# Mutating a nanobody against a putative transcriptional regulator from Treponema

The target is a putative transcriptional regulator from Treponema.

Target sequence: MDEKNKPVINLEATAANIKDFRLRKGYSVRDLQKIFGFSSVEAIYGWEKGKYLPSIDNLIILASIYGVSVDDIIIKG

Starting nanobody, numbered sequentially along the chain: QVQLQESGGGLVQAGSSLRLACAATGSIDFILEMGWYRQAPGKQRGMVAIIMPGDITKYADSVKGRFTISRDNAKNTVYLQMNSLKPEDTATYYCHADVVRRIGGRPHPVNYWGQGTQVTVSS

A model of the two together, with the target as the first chain:
Amino acid sequence: MDEKNKPVINLEATAANIKDFRLRKGYSVRDLQKIFGFSSVEAIYGWEKGKYLPSIDNLIILASIYGVSVDDIIIKG
Amino acid sequence: QVQLQESGGGLVQAGSSLRLACAATGSIDFILEMGWYRQAPGKQRGMVAIIMPGDITKYADSVKGRFTISRDNAKNTVYLQMNSLKPEDTATYYCHADVVRRIGGRPHPVNYWGQGTQVTVSS
């Protein structure tokens, strides 16, 4: 395995990007809660505050909802 | 299944008004966007007006100030009020909806189109 090319996701920048895409579409955090069927808004706040990444499945859904690619959402470095 | 039922098209004189309606029915968990697109013969289908949650709207430049989109949240219905109609507004108007259907607990965004309603504006 080539360790020197290992990508590092920037959680803070990715979180800001997730929030920015939501605001461009005009969705509230509660709108996303309803879309995903979550019992609370805490997961979405966690994503947008950089506490943790969405799961890969939830990233795919976010990208579809926002009309972008997963690569558009994820910020590296 | 989701169905889009359009109504309100017709033949009118220039300067007149029409109101289109589109009701979405079926298995809908969340509406991401609803709106109207139009296609004249020999042209590509183009966005006319869309409405998203929070009543965020977007209009084509050619209709801004003349057309107004609105929504009845309780009925999953959008309306397009078309004022000061011009011959260039002549087209088939299609309702479009981007909705979420949860299948097995997973959200699936799906796009639906109506069959279209004809609007003809005579000079």
């Amino acid at each position: 395995m080539d360790e020197k090319n290992k990508p590092v996701i920037n959680l803070e920048a990715t979180a800001a990007n997730i929030k920015d895409f939501r605001l461009r579409k005009g969705y509230s955090v509660r709108d996303l809660q309803k879309i995903f069927g979550f019992s609370s808004v805490e997961a979405i706040y966690g994503w947008e505050k950089g506490k943790y990444l969405p799961s890969i499945d939830n990233l795919i859904i976010l990208a579809s909802i926002y009309g972008v690619s997963v690569d558009d959402i994820i910020i590296k470095g | 299944q989701v169905q889009l039922q359009e109504s309100g098209g017709g033949l009118v004189q220039a300067g007149s008004s029409l109101r289109l309606a589109c009701a979405a029915t079926g298995s809908i968990d969340f509406i991401l966007e609803m709106g109207w697109y139009r296609q004249a013969p020999g042209k590509q289908r183009g966005m006319v007006a869309i409405i998203m949650p929070g009543d965020i709207t977007k209009y084509a430049d050619s209709v801004k100030g003349r057309f107004t989109i609105s929504r009845d949240n309780a009925k999953n219905t959008v309306y397009l009020q078309m004022n000061s109609l011009k011959p260039e507004d002549t087209a088939t108007y299609y309702c479009h909806a981007d909705v979420v259907r949860r299948i097995g607990g997973r959200p699936h965004p799906v796009n639906y189109w109506g069959q279209g309603t004809q609007v003809t504006v005579s000079s």

All structures and binding effects described here are predicted by computation, and none has been measured.

## The three CDR loops

The first mutant, F30L/P53T/R102V/P107G, alters the nanobody's CDR1 (Phe30), CDR2 (Pro53) and CDR3 (Arg102, Pro107). The starting design cannot be placed reliably on the target, so these residues have no known partners. The combination is predicted to impair binding, and the starting design remains the incumbent, the best design so far. The mutant's placement is equally uncertain.

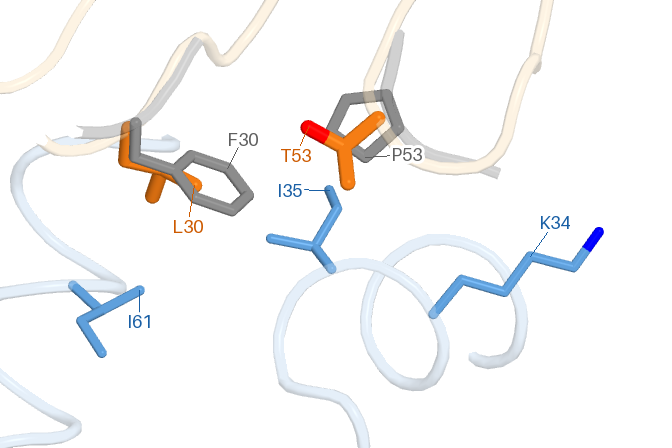
F30L and P53T near the target's Lys34, Ile35 and Ile61, with the old binder laid onto the new pose (old side chains gray, new ones orange, target residues blue). Only one of the repeated predictions is pictured each time, with dashes for its possible hydrogen bonds; some don't hold up in repeat predictions, and the text doesn't count them.

F30I/R106L replaces an aromatic ring in CDR1 and a positive charge in CDR3, neither with an established contact, by branched hydrocarbons. Predicted binding is impaired. No dependable complex emerges to explain why.

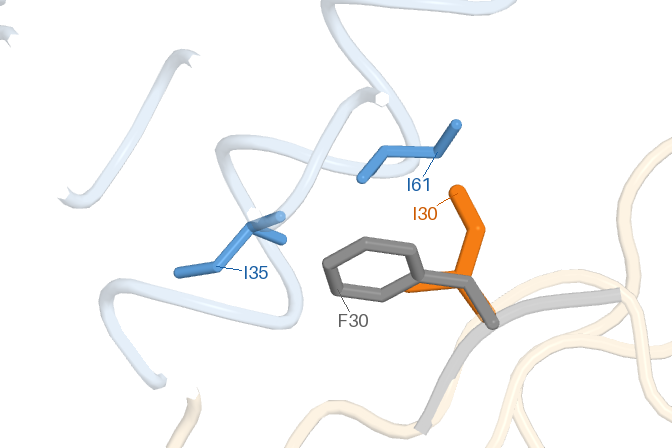
F30I near the target's Ile35 and Ile61, with the old binder superposed on the new pose.

R106Y/P107F puts aromatic rings at adjacent CDR3 positions, again without defined partners. The pair is predicted to impair binding, and the added ring surface does not settle the nanobody on a site.

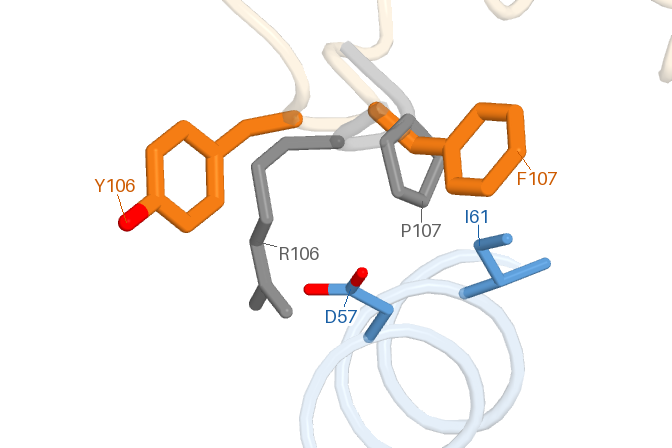
R106Y and P107F near the target's Asp57 and Ile61, with the old binder superposed on the new pose.

L32P/R102G/R106G/P109Y introduces a proline into CDR1, removes two arginine side chains from CDR3 and exchanges a proline there for tyrosine. The old contacts are unknown. Binding is expected to suffer, and with the orientation still unresolved, no single mutation can be blamed.

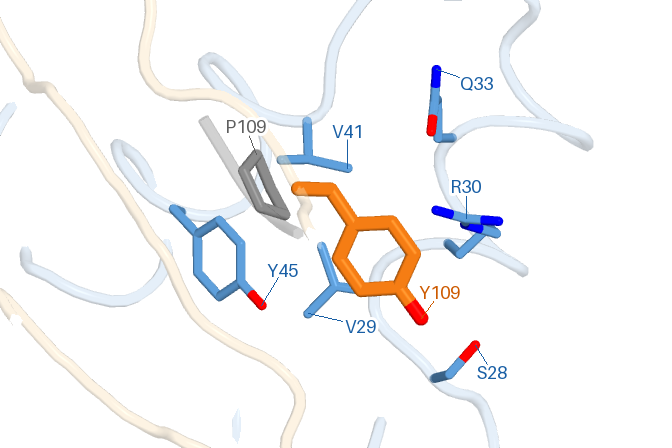
P109Y near the target's Ser28, Val29, Arg30, Gln33, Val41 and Tyr45, with the old binder superposed on the new pose.

V100W enlarges a CDR3 valine that has no assigned partner. This substitution is predicted to impair binding, and the tryptophan finds no trustworthy position against the target.

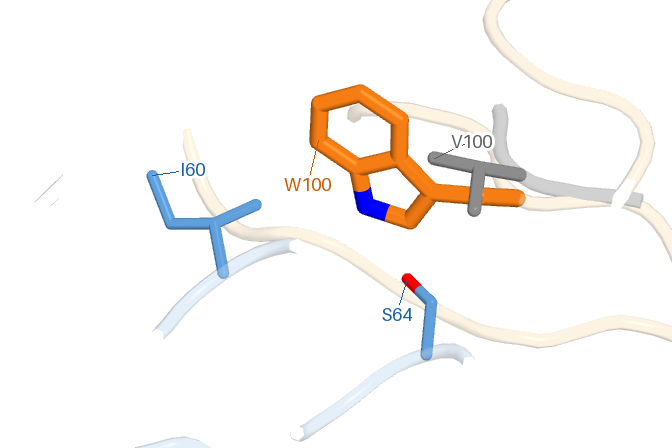
V100W near the target's Ile60 and Ser64, with the old binder superposed on the new pose.

P53L/R102T swaps the CDR2 proline for leucine and shortens a CDR3 arginine to threonine, both at positions with undetermined contacts. The prediction is for impaired binding, with no structure firm enough to interpret. The starting design is still the incumbent.

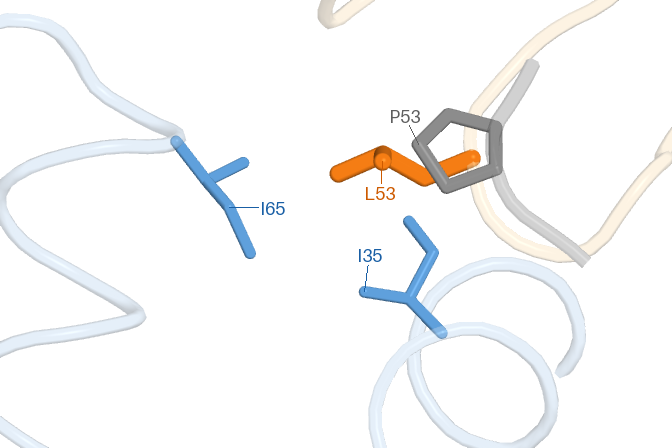
P53L near the target's Ile35 and Ile65, with the old binder superposed on the new pose.

## CDR2 and CDR3

M52R/R102H adds an arginine to CDR2 and replaces one in CDR3 with histidine. Neither old residue has a known contact. The mutant is predicted to improve binding greatly and becomes the incumbent.

A well-defined complex now appears. The nanobody's Arg52 lies against the target's Lys25 and hydrogen-bonds to its backbone, despite the nearness of two positive charges. His102 bonds to the backbone of the target's Ile35. Both target residues are helical and lie close to loops, where backbone carbonyls often lack partners. The two donors may therefore anchor the nanobody, although their contributions cannot be separated.

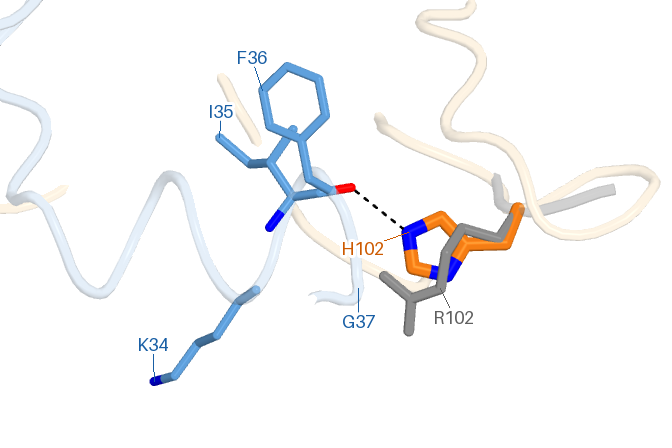
R102H with the target's Lys34, Ile35, Phe36 and Gly37.

P109L changes a CDR3 proline that only grazes the target's helical Ser64 and Ile65. Predicted binding improves, and the mutation is carried forward. Leu109 rests against both residues, probably because it reaches farther than the compact proline ring and offers Ile65 a nonpolar partner. Elsewhere, the nanobody's Phe30 gains contact with the target's Tyr27, and His102 adds a bond to the backbone of Lys34, so some of the benefit may be indirect.

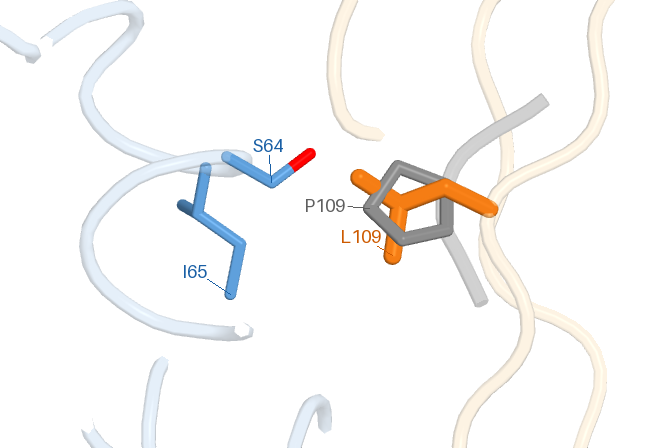
P109L with the target's Ser64 and Ile65.

## Around the target's Ile35 and Ile65

L32P/V100L alters two nanobody residues that both touch the target's Ile35. Leu32, in CDR1, also packs against the target's loop residue Tyr27 and hydrogen-bonds to it through its own backbone. The mutant is predicted to impair binding severely and is set aside. The complex is no longer well defined. Proline lacks a backbone amide hydrogen and restricts the loop, which could disrupt the bond to Tyr27, but crowding by Leu100 is also possible.

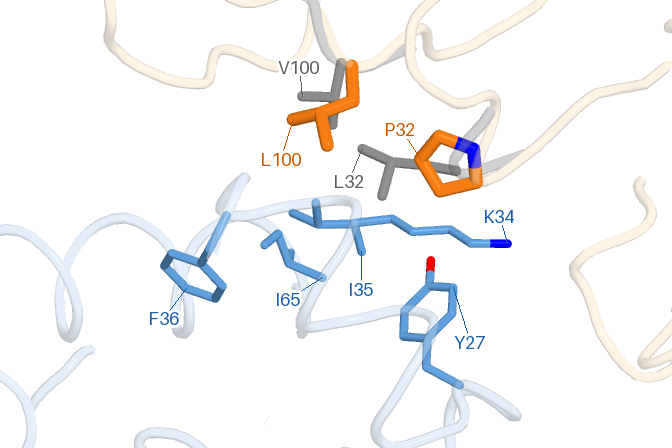
L32P and V100L near the target's Tyr27, Lys34, Ile35, Phe36 and Ile65, with the mutant superposed on the earlier pose.

D98W/V99L replaces two CDR3 residues that make no lasting contact with the target. Together they are predicted to improve binding, and both enter the incumbent. Trp98 covers the target's Ser64 and Ile65, while Leu109 gives up Ser64 and Leu99 stays out of contact. A broad ring plausibly suits this uncharged surface better than aspartate does, though an indirect effect of Leu99 is not excluded.

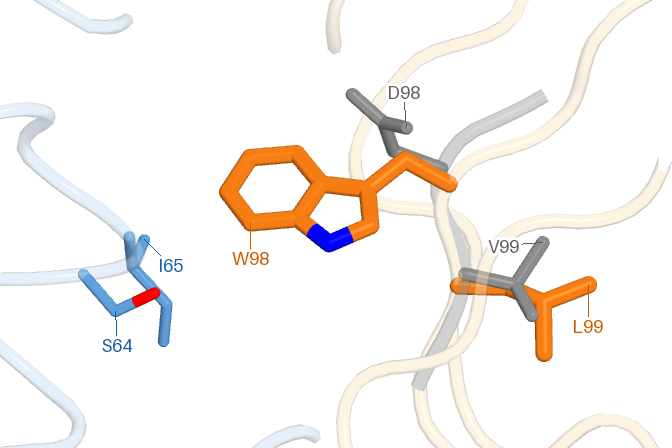
D98W and V99L with the target's Ser64 and Ile65.

## The rim of the interface

G54A/K58N/G104R/V110F makes two changes in CDR2 and two in CDR3. The nanobody's Gly54 brushes the target's loop residue Gly26, and the other three have no persistent partners. An improvement in binding is predicted, so all four mutations are kept. Ala54 still only brushes Gly26, and the rest remain off the target. The contacts do not explain the gain.

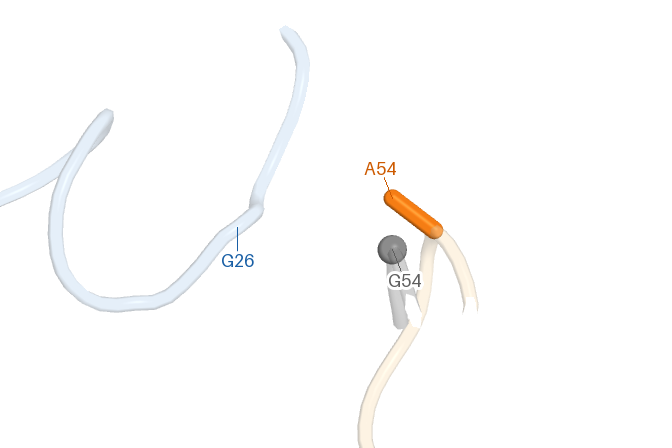
G54A with the target's Gly26.

## CDR1 and the flanking contacts

F30L changes a CDR1 ring that spans the target's Tyr27, Asp31, Lys34 and Ile35. This mutation alone is predicted to impair binding sharply, and the incumbent stands. Leu30 retains Lys34 and Ile35 but loses Tyr27 and Asp31, while the nearby Leu32 loses the target's Ile65. Hydrophobicity is evidently not enough: the flat phenyl ring seems to bridge the target's loop and helix in a way that leucine cannot.

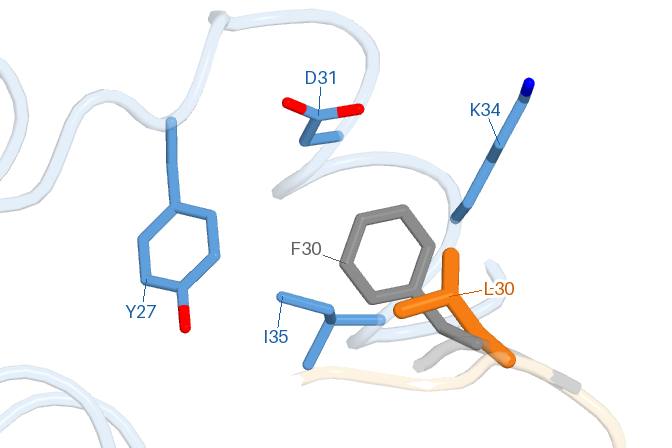
F30L with the target's Tyr27, Asp31, Lys34 and Ile35.

F30L/V100I pairs the same substitution with a slight enlargement of Val100, which shares the target's Ile35 with Phe30. Here too, a large impairment of binding is predicted. Ile100 keeps its contact with Ile35, but Leu30 reaches only Asp31 and Ile35. In addition, the nanobody's Leu32 loses Ile65 and its Pro107 loses Phe36. The extra carbon at position 100 apparently cannot make up for the missing ring.

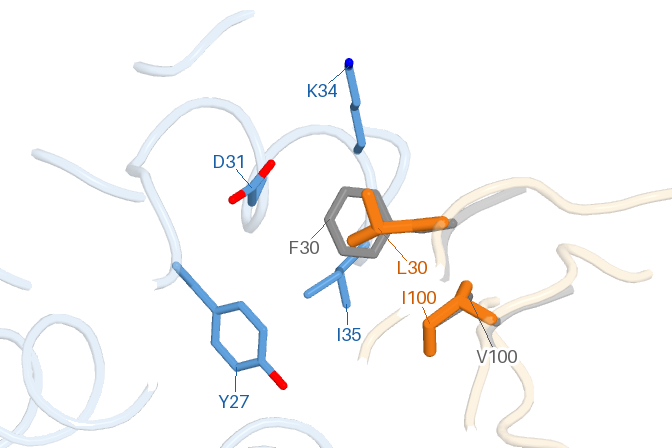
F30L and V100I with the target's Tyr27, Asp31, Lys34 and Ile35.

F30W/A54L/I56R/R106E enlarges that ring and alters three other nanobody residues. In CDR2, Ala54 lightly touches the target's Gly26, and Ile56 skims Lys25 and Gly26. In CDR3, Arg106 hydrogen-bonds to the target's helical Asn58. The set is predicted to impair binding heavily and is not retained.

The nanobody can no longer be positioned with confidence. Trp30 may be too bulky, Arg56 brings another positive charge toward Lys25, and Glu106 reverses a charge that lies beside the target's Asn58 and its acidic neighbor Asp57. None of these explanations is tested separately.

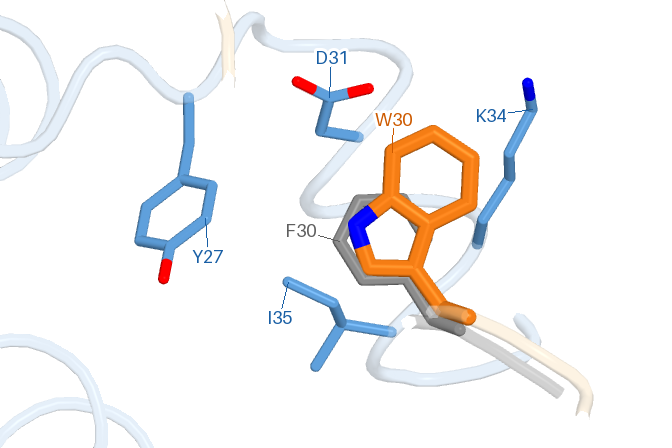
F30W near the target's Tyr27, Asp31, Lys34 and Ile35, with the mutant superposed on the earlier pose.

## Hydrogen bonds across the interface

R52M/H102R restores two starting residues. In the incumbent, Arg52 bonds to the backbone of the target's Lys25, and His102 to the backbone of Lys34 and Ile35. The reversion is predicted to impair binding, so the incumbent is unchanged.

Met52 makes no stable contact. Arg102 keeps the bond to Lys34 and lies against the target's Gly37, but loses the bond to Ile35. The nanobody's Leu32 also loses its backbone bond to Tyr27, although Pro107 gains contact with Ile35. The lost hydrogen bonds probably account for the decline. The complex stays defined, which suggests that the other accumulated mutations help to hold it.

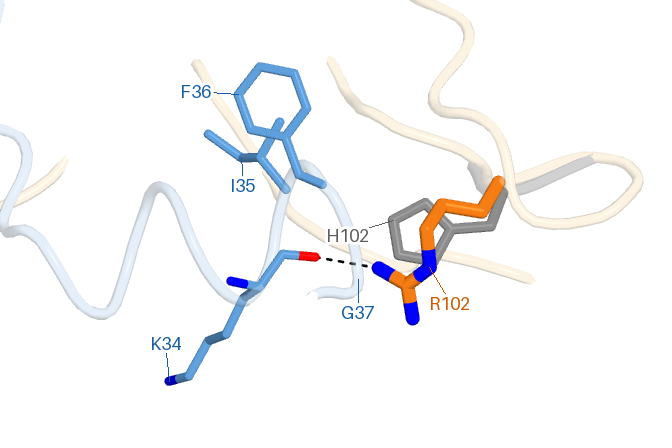
H102R with the target's Lys34, Ile35, Phe36 and Gly37.

L32R/R106Y replaces Leu32, which now packs among the target's Tyr27, Ile35 and Ile65 and bonds to Tyr27, along with Arg106, the partner of the target's Asn58. Modelled binding is greatly impaired, and no reliable complex remains. Burying a charge among these largely nonpolar side chains is probably costly, though loss of the Asn58 bond may contribute.

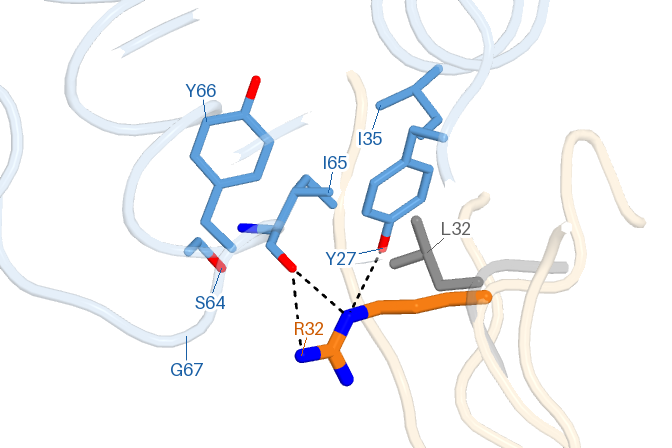
L32R near the target's Tyr27, Ile35, Ser64, Ile65, Tyr66 and Gly67, with the mutant superposed on the earlier pose.

## What the target asks of a binder

The best design is the remaining incumbent, M52R/G54A/K58N/D98W/V99L/R102H/G104R/P109L/V110F. It has a confidently modelled interface and is predicted to bind far better than the starting nanobody.

Final sequence: QVQLQESGGGLVQAGSSLRLACAATGSIDFILEMGWYRQAPGKQRGMVAIIRPADITNYADSVKGRFTISRDNAKNTVYLQMNSLKPEDTATYYCHAWLVRHIRGRPHLFNYWGQGTQVTVSS

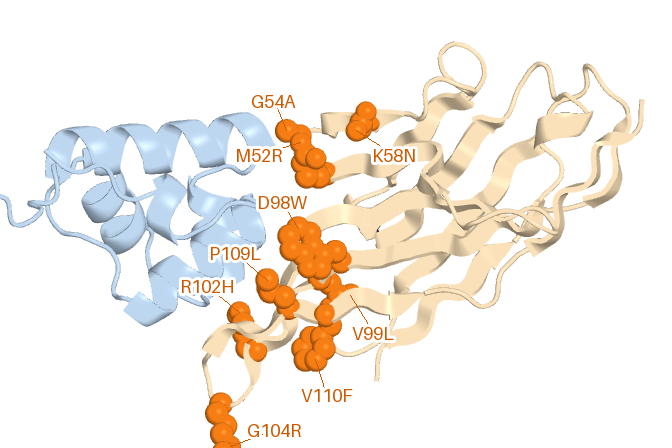
The final complex, with the target pale blue, the binder pale orange and side chains that differ from the start as orange spheres.

The predictions favor close nonpolar packing over the target's Tyr27, Ile35 and Ile65. The nanobody supplies this with phenylalanine at position 30, leucine at 32, valine at 100, tryptophan at 98 and leucine at 109. Pro53 adds contact with the target's Tyr27, and Pro107 with Phe36 and Ile61. Only the preferences for Phe30 and Leu109 rest on single mutations in a defined complex.

Around this core, the predictions favor hydrogen-bond donors: Arg52 for the backbone of the target's Lys25, His102 for the backbone of Lys34 and Ile35, and Arg106 for Asn58. They argue most directly against replacing the ring at position 30 with leucine. On the weaker evidence of combined mutations, they also discourage proline or arginine at 32, giving up Arg106, and returning 52 and 102 to their starting residues.